# Mutating an antibody Fv against an Fe-S cluster protector protein

The target was the Fe-S cluster protector protein from Nitrospirales.

Target sequence: MAMELCSKCGKPGEPVEEPLYMGKIEPLIKANVCLPCWTEWTNMRVMVINELRLNLGDPSGREQLKQQMWTFLNLPKDE

Starting Fv, numbered sequentially along each chain: VH: QVQLVQSGGGVVQPRRSLRLSCAASGFTFSNNVMHWVRQAPGKGLEWVAVIGQDGSSKYYADSVKGRFTVSRDNSKNTLYLQMNSLRAEDTSVYYCARAENILGEGYRINRVLDTWGQGTLVTVSS VL: QPVLTQPPSASGSPGQRVTISCSGSSSNIGSRFVNWYQQLPGTAPKLLIYSNNKRPSGVPDRFSGSKSGTSASLAISGLQSEDEAVYYCAAWDGSDDGYMVFGGGTKLTVL

Structure prediction before any mutation:
Amino acid sequence: MAMELCSKCGKPGEPVEEPLYMGKIEPLIKANVCLPCWTEWTNMRVMVINELRLNLGDPSGREQLKQQMWTFLNLPKDE
Amino acid sequence: QVQLVQSGGGVVQPRRSLRLSCAASGFTFSNNVMHWVRQAPGKGLEWVAVIGQDGSSKYYADSVKGRFTVSRDNSKNTLYLQMNSLRAEDTSVYYCARAENILGEGYRINRVLDTWGQGTLVTVSS
Amino acid sequence: QPVLTQPPSASGSPGQRVTISCSGSSSNIGSRFVNWYQQLPGTAPKLLIYSNNKRPSGVPDRFSGSKSGTSASLAISGLQSEDEAVYYCAAWDGSDDGYMVFGGGTKLTVL
């Protein structure tokens, strides 16, 4: 039932079961991010948007938020 | 150039304390999980500790749990290992190492230690 | 005892092929990726093979890795004198808290 290894905490954990509507990266998140760590990101996300004054209607704001998520969840870098 | 430079080793009596340092340069230190690995003279590698990106997640091998504390100061790009209640069996070369998560097959992640410090000898003897 | 089991030594002549085995369990090699580290005399380990069979930039293609079941193997073809080193396999162990485990190391001698 538990995933083998969470990218952020490094432990087996419960996967995220609900749809995330994250497009191409959703399979990566579901395979590698446990529910508790995903929840931490969703809480941090609000602070990131406010602190960096991100405009999510703008592609650059969305890309910046994705980069913050990538680093926070310790997701693998592109080759 | 990615580099880890270690300091703080030496000879110390049993039950005493010692703190090791590992200074990072050439990368954004706060983006990487860091590890400590040790090697007793003439022996193999033994994992010791890991610390998360912001320093909040820490895990230890059973052999050092309760005696060693890993920490980091991201403003100084420095990783630390506080070693208390030292024993003769803690005598080792201690390495710090940078971890990276690598995408593997099937969306699975592998963690590697891609950069190692030069090592610091700690000798515990009476 | 190390969690992953390697032969303590291996040897070969220049130009030959040598293999180094690594035996683990379902909680590590059986369910995780295997990495290999090379430790030249008097130096820190360096990453040699990752994710079972992949080479970092700068590692010659005469080094190759494989995994089957709960075992892994490092192969070195075209053996050269500079390959004299200790080779360690490593994997994460998911049996508890998810920590890294190493093999005992194999000292390779080039004859």
């Amino acid at each position: 039932m538990a995933m083998e290894l969470c990218s952020k905490c490094g432990k087996p954990g419960e996967p995220v079961e609900e749809p995330l509507y994250m497009g191409k990266i959703e399979p990566l998140i579901k395979a590698n991010v446990c529910l508790p760590c995903w929840t931490e990101w969703t809480n941090m996300r609000v602070m990131v948007i406010n602190e960096l004054r991100l405009n999510l209607g703008d592609p650059s704001g969305r890309e910046q938020l994705k980069q913050q998520m990538w680093t926070f969840l310790n997701l693998p870098k592109d080759e | 150039q990615v580099q880890l430079v270690q300091s703080g080793g030496g000879v110390v009596q049993p039950r005493r304390s010692l703190r090791l340092s590992c200074a990072a340069s050439g990368f954004t230190f706060s983006n990487n999980v860091m590890h400590w690995v040790r090697q007793a003279p003439g022996k193999g590698l033994e994992w010791v500790a890991v610390i998360g990106q912001d320093g909040s997640s820490k895990y230890y091998a059973d052999s050092v749990k309760g005696r060693f504390t890993v920490s980091r100061d991201n403003s100084k790009n420095t990783l630390y290992l506080q070693m208390n209640s030292l024993r003769a069996e803690d005598t080792s070369v201690y390495y710090c190492a940078r971890a990276e998560n690598i995408l593997g097959e099937g969306y699975r992640i592998n963690r590697v230690l891609d950069t190692w410090g030069q090592g610091t000898l700690v000798t515990v003897s009476s | 005892q190390p969690v992953l089991t390697q032969p303590p030594s291996a040897s070969g002549s220049p130009g030959q092929r040598v293999t180094i085995s690594c035996s683990g369990s379902s909680s590590n090699i059986g369910s995780r990726f295997v990495n290999w580290y090379q430790q030249l005399p008097g130096t820190a380990p360096k990453l040699l093979i990752y994710s079972n069979n992949k080479r970092p930039s700068g590692v010659p293609d005469r080094f190759s890795g494989s995994k089957s079941g709960t075992s892994a193997s490092l192969a070195i073809s075209g053996l050269q004198s500079e390959d004299e080193a200790v080779y360690y396999c490593a994997a994460w162990d998911g049996s508890d808290d998810g920590y890294m485990v190493f093999g005992g190391g194999t000292k390779l001698t080039v004859l």

All structures and changes in binding described here were predicted, not measured.

## 1. Light W92F

Light W92F left predicted binding unchanged, and the parent stayed. In CDR-L3, the tryptophan had rested against target L5; phenylalanine kept that contact and also reached E4 and P12. Either aromatic ring seemed adequate for covering the leucine.

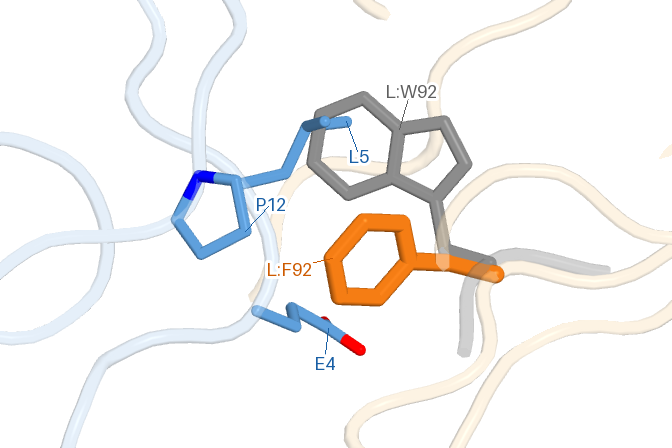
Light W92F near target E4, L5 and P12, with the old side chain (gray) overlaid on the new pose, the new one orange and target residues blue. Here and below, any dashes link polar atoms that lie close in one sampled model; a bond that most other predictions lack is treated as absent in the text.

## 2. Heavy Q53Y + light Y50V

This mutant scored far below the parent and was dropped. Heavy Q53, in CDR-H2, had hydrogen-bonded to the target's T71 backbone and touched N74, whereas framework light Y50 only grazed target E79. The model could not place the mutant reliably. The closer contacts made Q53 the likelier cause, though the mutations were not separated.

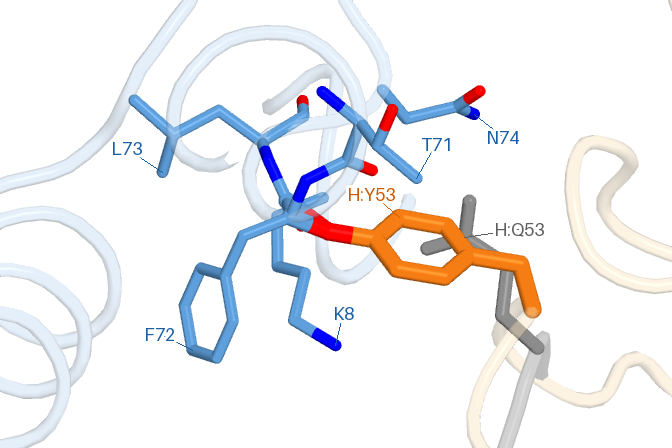
Heavy Q53Y beside target T71, F72, L73 and N74.

## 3. Heavy G52F + light G94W

Computed binding went up, making this mutant the parent. Neither glycine had held a steady contact. Heavy F52 now lay along the target's K8–C9–G10 loop, and light W94 met target L5 and P12, plausibly burying more surface.

Nearby, heavy Q53 gained a hydrogen bond to target N74, heavy Y59 one to the C9 backbone, and heavy D54 a salt bridge to K8. Heavy N101 lost its bond to the target's S7 backbone.

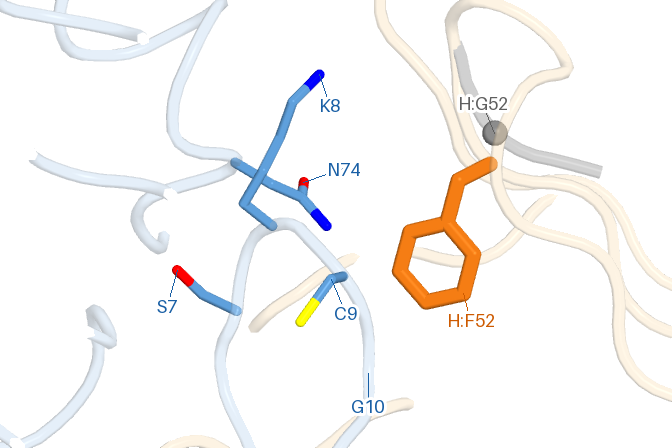
Heavy G52F beside target K8, C9 and G10.

## 4. Heavy V33M + heavy Y59I

The pair gave a poorer predicted binder and was discarded. In CDR-H1, V33 had only brushed target N74, and methionine found no lasting partner. Y59, in CDR-H2, had hydrogen-bonded to the target's C9 backbone and leaned on C9 and K11. Isoleucine, shorter and without a hydroxyl, merely skimmed G10, which was probably the greater loss.

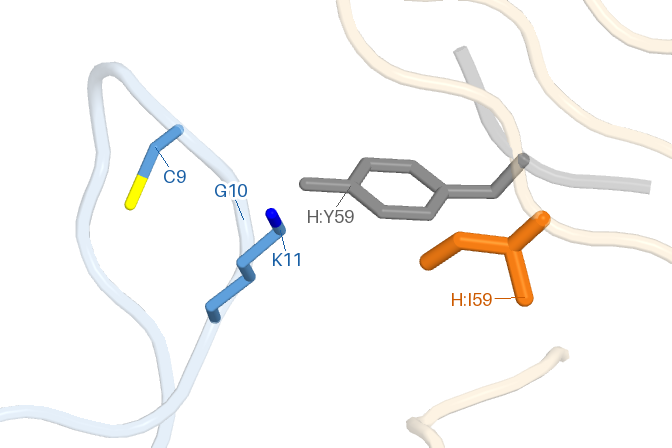
Heavy Y59I near target C9, G10 and K11.

## 5. Heavy F52L + heavy I109S

By the model, this mutant was far less likely to bind, so the parent stood. F52 had covered target K8, C9 and G10, while I109 in CDR-H3 had sat against target N32 and P76. With both side chains smaller, and one now polar, no dependable complex emerged. Lost hydrophobic packing at either site could have been responsible.

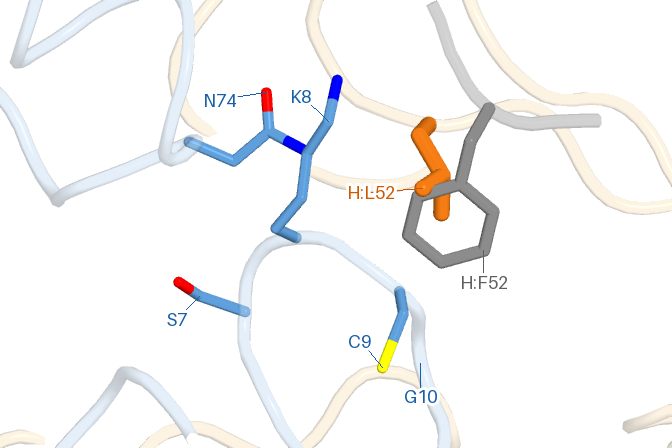
Heavy F52L near target K8, C9 and G10.

## 6. Heavy Q53W

Predicted binding was sharply reduced by heavy Q53W, which was rejected. Glutamine had touched and hydrogen-bonded to target N74; with tryptophan, the binding mode became uncertain. Taken with the tyrosine in mutant 2, this suggested that the site suited a slim, flexible amide better than a bulky ring.

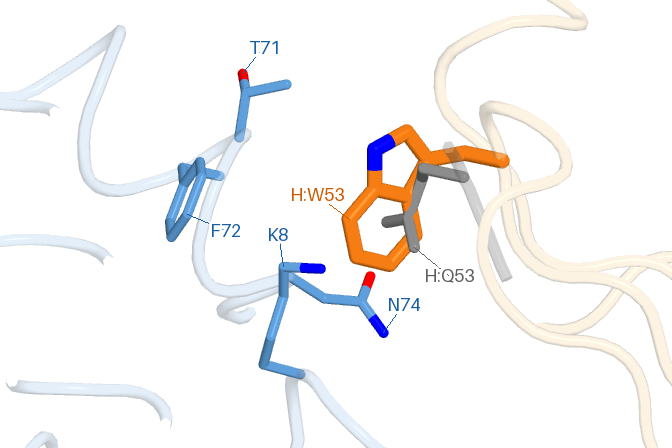
Heavy Q53W near target K8, T71, F72 and N74.

## 7. Light R32Q

Light R32Q scored below the parent and was not kept. This CDR-L1 arginine had formed a salt bridge with target E4 and lain against E4 and L5. Glutamine managed a hydrogen bond to E4, but its shorter, neutral side chain was apparently a weak substitute. Heavy R111 also lost its bond to the target's C6 backbone.

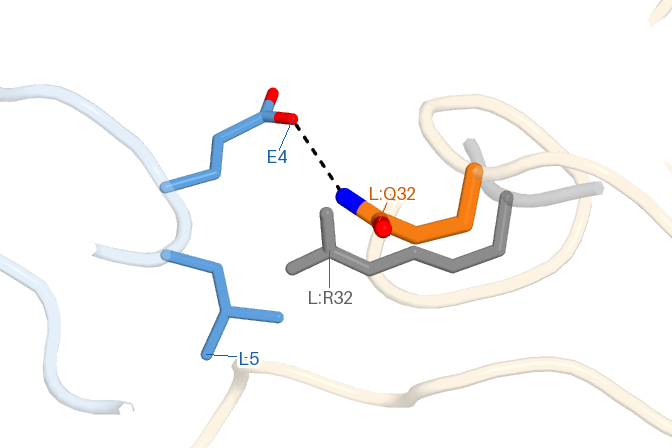
Light R32Q beside target E4 and L5.

## 8. Heavy R111I + light Y99K

The pair improved predicted binding and was carried forward. In CDR-H3, position 111 exchanged arginine's hydrogen bond to the target's C6 backbone for nonpolar contact with L5. Light 99 had no steady target contact before or after.

Heavy I109 gained contacts with target L5 and S7 and a backbone hydrogen bond to N32. Heavy D54 lost its bridge to target K8, and heavy N101 its bond to the N74 side chain. Better burial of L5 may have outweighed these losses, although light K99 could have helped indirectly.

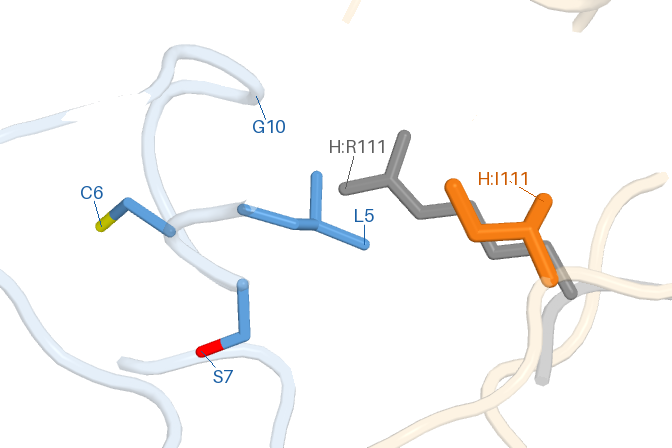
Heavy R111I near target L5, C6 and S7.

## 9. Heavy N101I

Computed binding went down with heavy N101I, and asparagine was retained. This CDR-H3 residue had hydrogen-bonded to the target's N74 backbone and touched P76. Isoleucine touched both residues but could not supply the bond, and neighboring heavy E100 lost its salt bridge to target K77. Nonpolar contact alone seemed insufficient here.

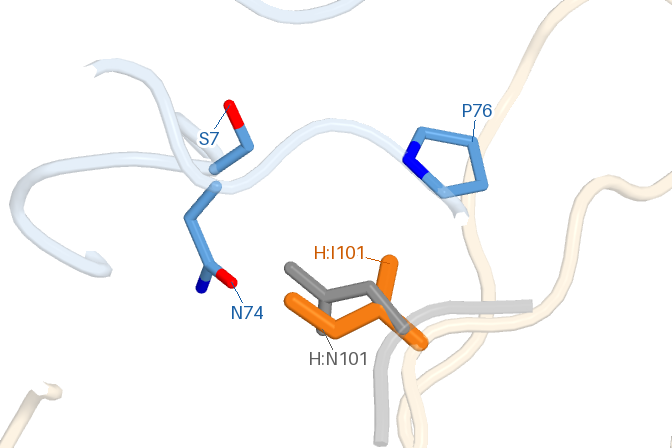
Heavy N101I beside target N74 and P76.

## 10. Heavy F52L + heavy Y107R

This mutant scored level with the parent and did not replace it. Leucine kept only C9 of phenylalanine's target contacts. At CDR-H3 position 107, arginine kept target P27 and the backbone hydrogen bond to N32, but lost L28.

New contacts may have compensated: heavy N101 bonded to the target's S7 backbone, while light W92 bonded to the E4 backbone and touched G10. The tolerance of F52L here cast suspicion on I109S in mutant 5, though the backgrounds differed.

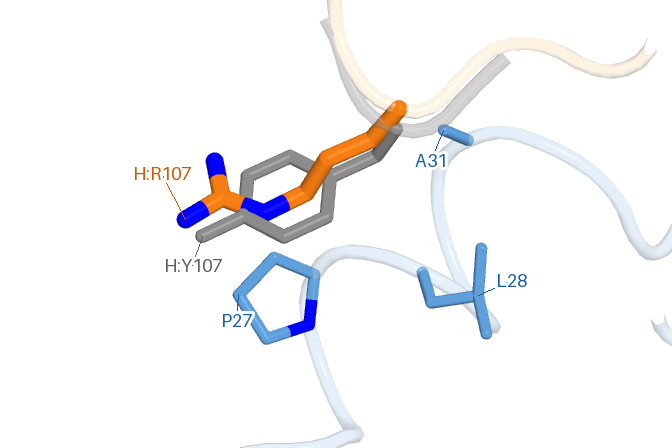
Heavy Y107R near target P27, L28 and A31.

## 11. Heavy R108K

Heavy R108K made a better predicted binder, which became the parent. Both arginine and lysine reached from CDR-H3 to form a salt bridge with target E4. Light W92 gained a hydrogen bond to the E4 backbone, while heavy Q53 packed less against target N74. These small shifts did not clearly explain the improvement.

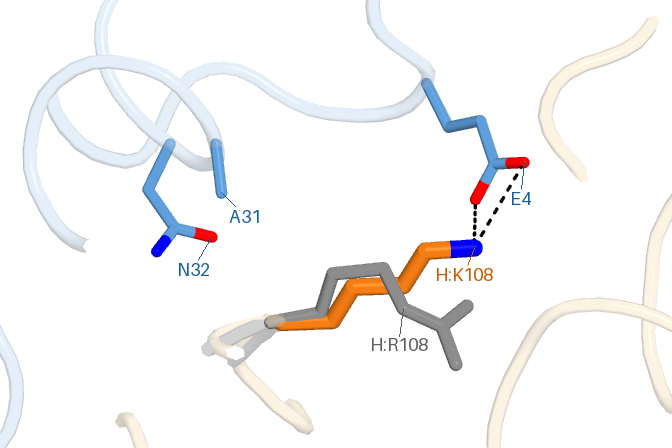
Heavy R108K near target E4, A31 and N32.

## 12. Light R32A + light W94V

Computed binding fell steeply, and the pair was set aside. R32 had supplied a salt bridge to target E4 and contact with L5, and W94 by now also rested on E4. Once both were shortened, the model found no convincing arrangement. Losing the arginine probably mattered, given mutant 7, but valine's share was unknown.

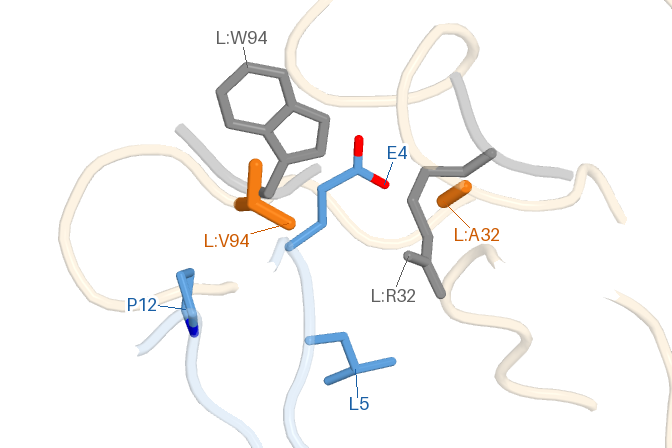
Light R32A + light W94V, overlaid on the parent's pose near target E4, L5 and P12.

## 13. Heavy I109L

Predicted binding held steady with heavy I109L, so isoleucine stayed. Leucine reproduced the contacts with target L5, S7, N32 and P76, along with the backbone hydrogen bond to N32. Hydrophobic bulk appeared to matter more than where the side chain branched.

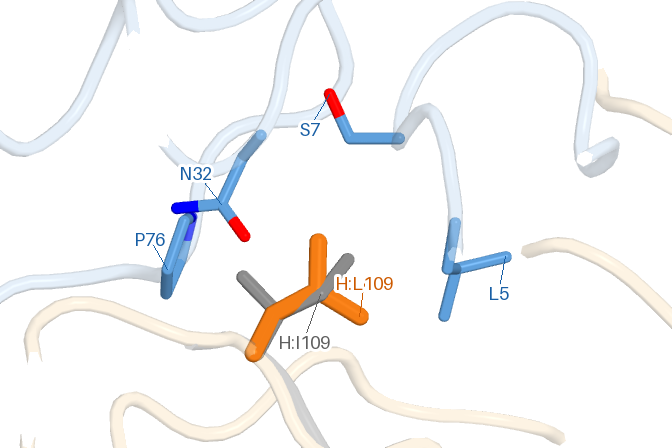
Heavy I109L among target L5, S7, N32 and P76.

## 14. Heavy L113A

Heavy L113A scored above the parent and took its place. Neither side chain at this CDR-H3 position steadily touched the target, so the effect was presumably indirect, perhaps through loop shape.

Heavy Q53 regained its packing with target N74, heavy D54 recovered its bridge to K8, and heavy S57 bonded to the C9 backbone. Meanwhile heavy F52, L103 and I109 lost contact with target K8, P76 and L5, respectively.

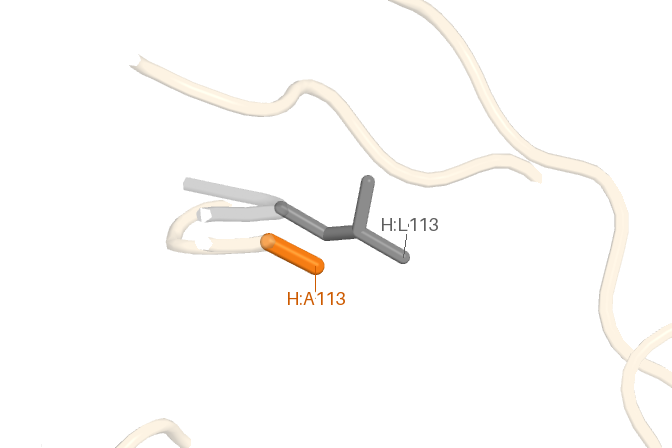
Heavy L113A, with no target residue close enough to be drawn.

## 15. Light S31T

Light S31T made no real difference to computed binding and was not adopted. The CDR-L1 serine had just reached target E4, and threonine made fuller contact. An extra methyl beside a charged residue probably offered little.

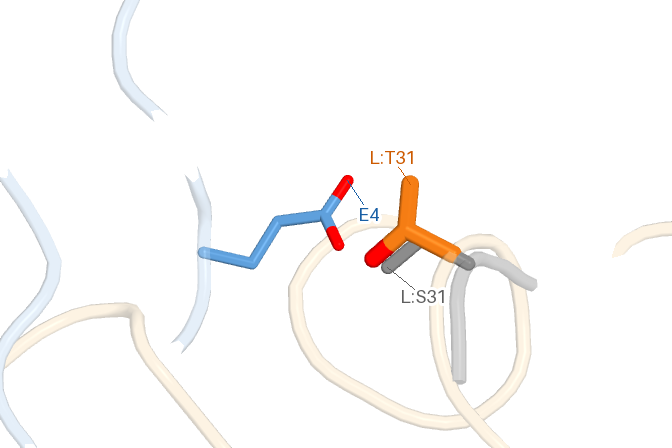
Light S31T beside target E4.

## 16. Light W94G

Light W94G, a return to glycine, was about as likely to bind by the model, and the parent was kept. Tryptophan had rested on target E4; glycine only grazed E4 and P12, while light S31 gained contact with E4. The ring thus looked dispensable in this background, hinting that heavy G52F had mattered more in mutant 3.

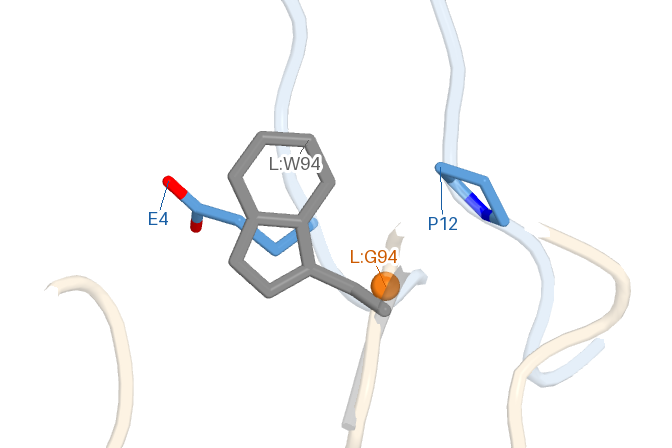
Light W94G near target E4 and P12.

## The final design and the target's preferences

The best design was mutant 14, carrying heavy G52F + R108K + R111I + L113A and light G94W + Y99K. It had a confidently modelled interface and was a far better predicted binder than the starting Fv.

Final sequence: VH: QVQLVQSGGGVVQPRRSLRLSCAASGFTFSNNVMHWVRQAPGKGLEWVAVIFQDGSSKYYADSVKGRFTVSRDNSKNTLYLQMNSLRAEDTSVYYCARAENILGEGYKINIVADTWGQGTLVTVSS VL: QPVLTQPPSASGSPGQRVTISCSGSSSNIGSRFVNWYQQLPGTAPKLLIYSNNKRPSGVPDRFSGSKSGTSASLAISGLQSEDEAVYYCAAWDWSDDGKMVFGGGTKLTVL

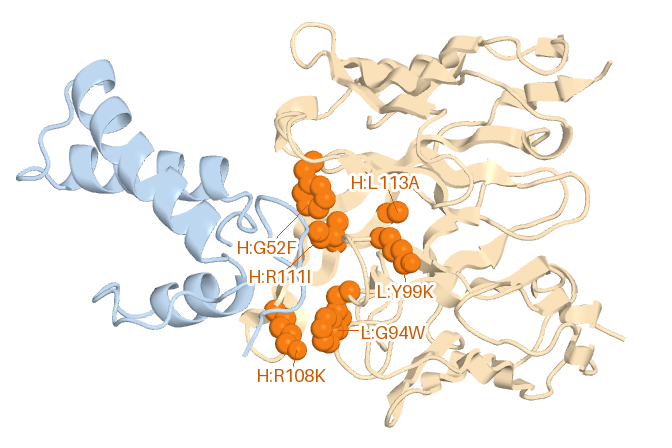
The final complex, with the target pale blue, the binder pale orange and side chains that differ from the start as orange spheres.

The predictions favored positive charges around target E4, from light R32 and heavy K108, and hydrophobic cover for target L5, from heavy I111 and an aromatic at light 92. Along the target's K8–K11 loop, favored designs had a hydrophobic residue at heavy 52, heavy D54 opposite K8, and the hydroxyls of heavy S57 and Y59 at the C9 backbone.

At target N74, the model preferred the amides of heavy Q53 and N101. Isoleucine or leucine suited heavy 109, between target N32 and P76, while the backbones of heavy 107 and 109 bonded to N32. Away from the interface, alanine was favored over leucine at heavy 113.

The predictions argued against large aromatics at heavy 53, removing the charge at light 32 and losing the hydrogen bond at heavy 101. Less certainly, because they were tested only in pairs, they disfavored isoleucine at heavy 59 and a small polar residue at heavy 109.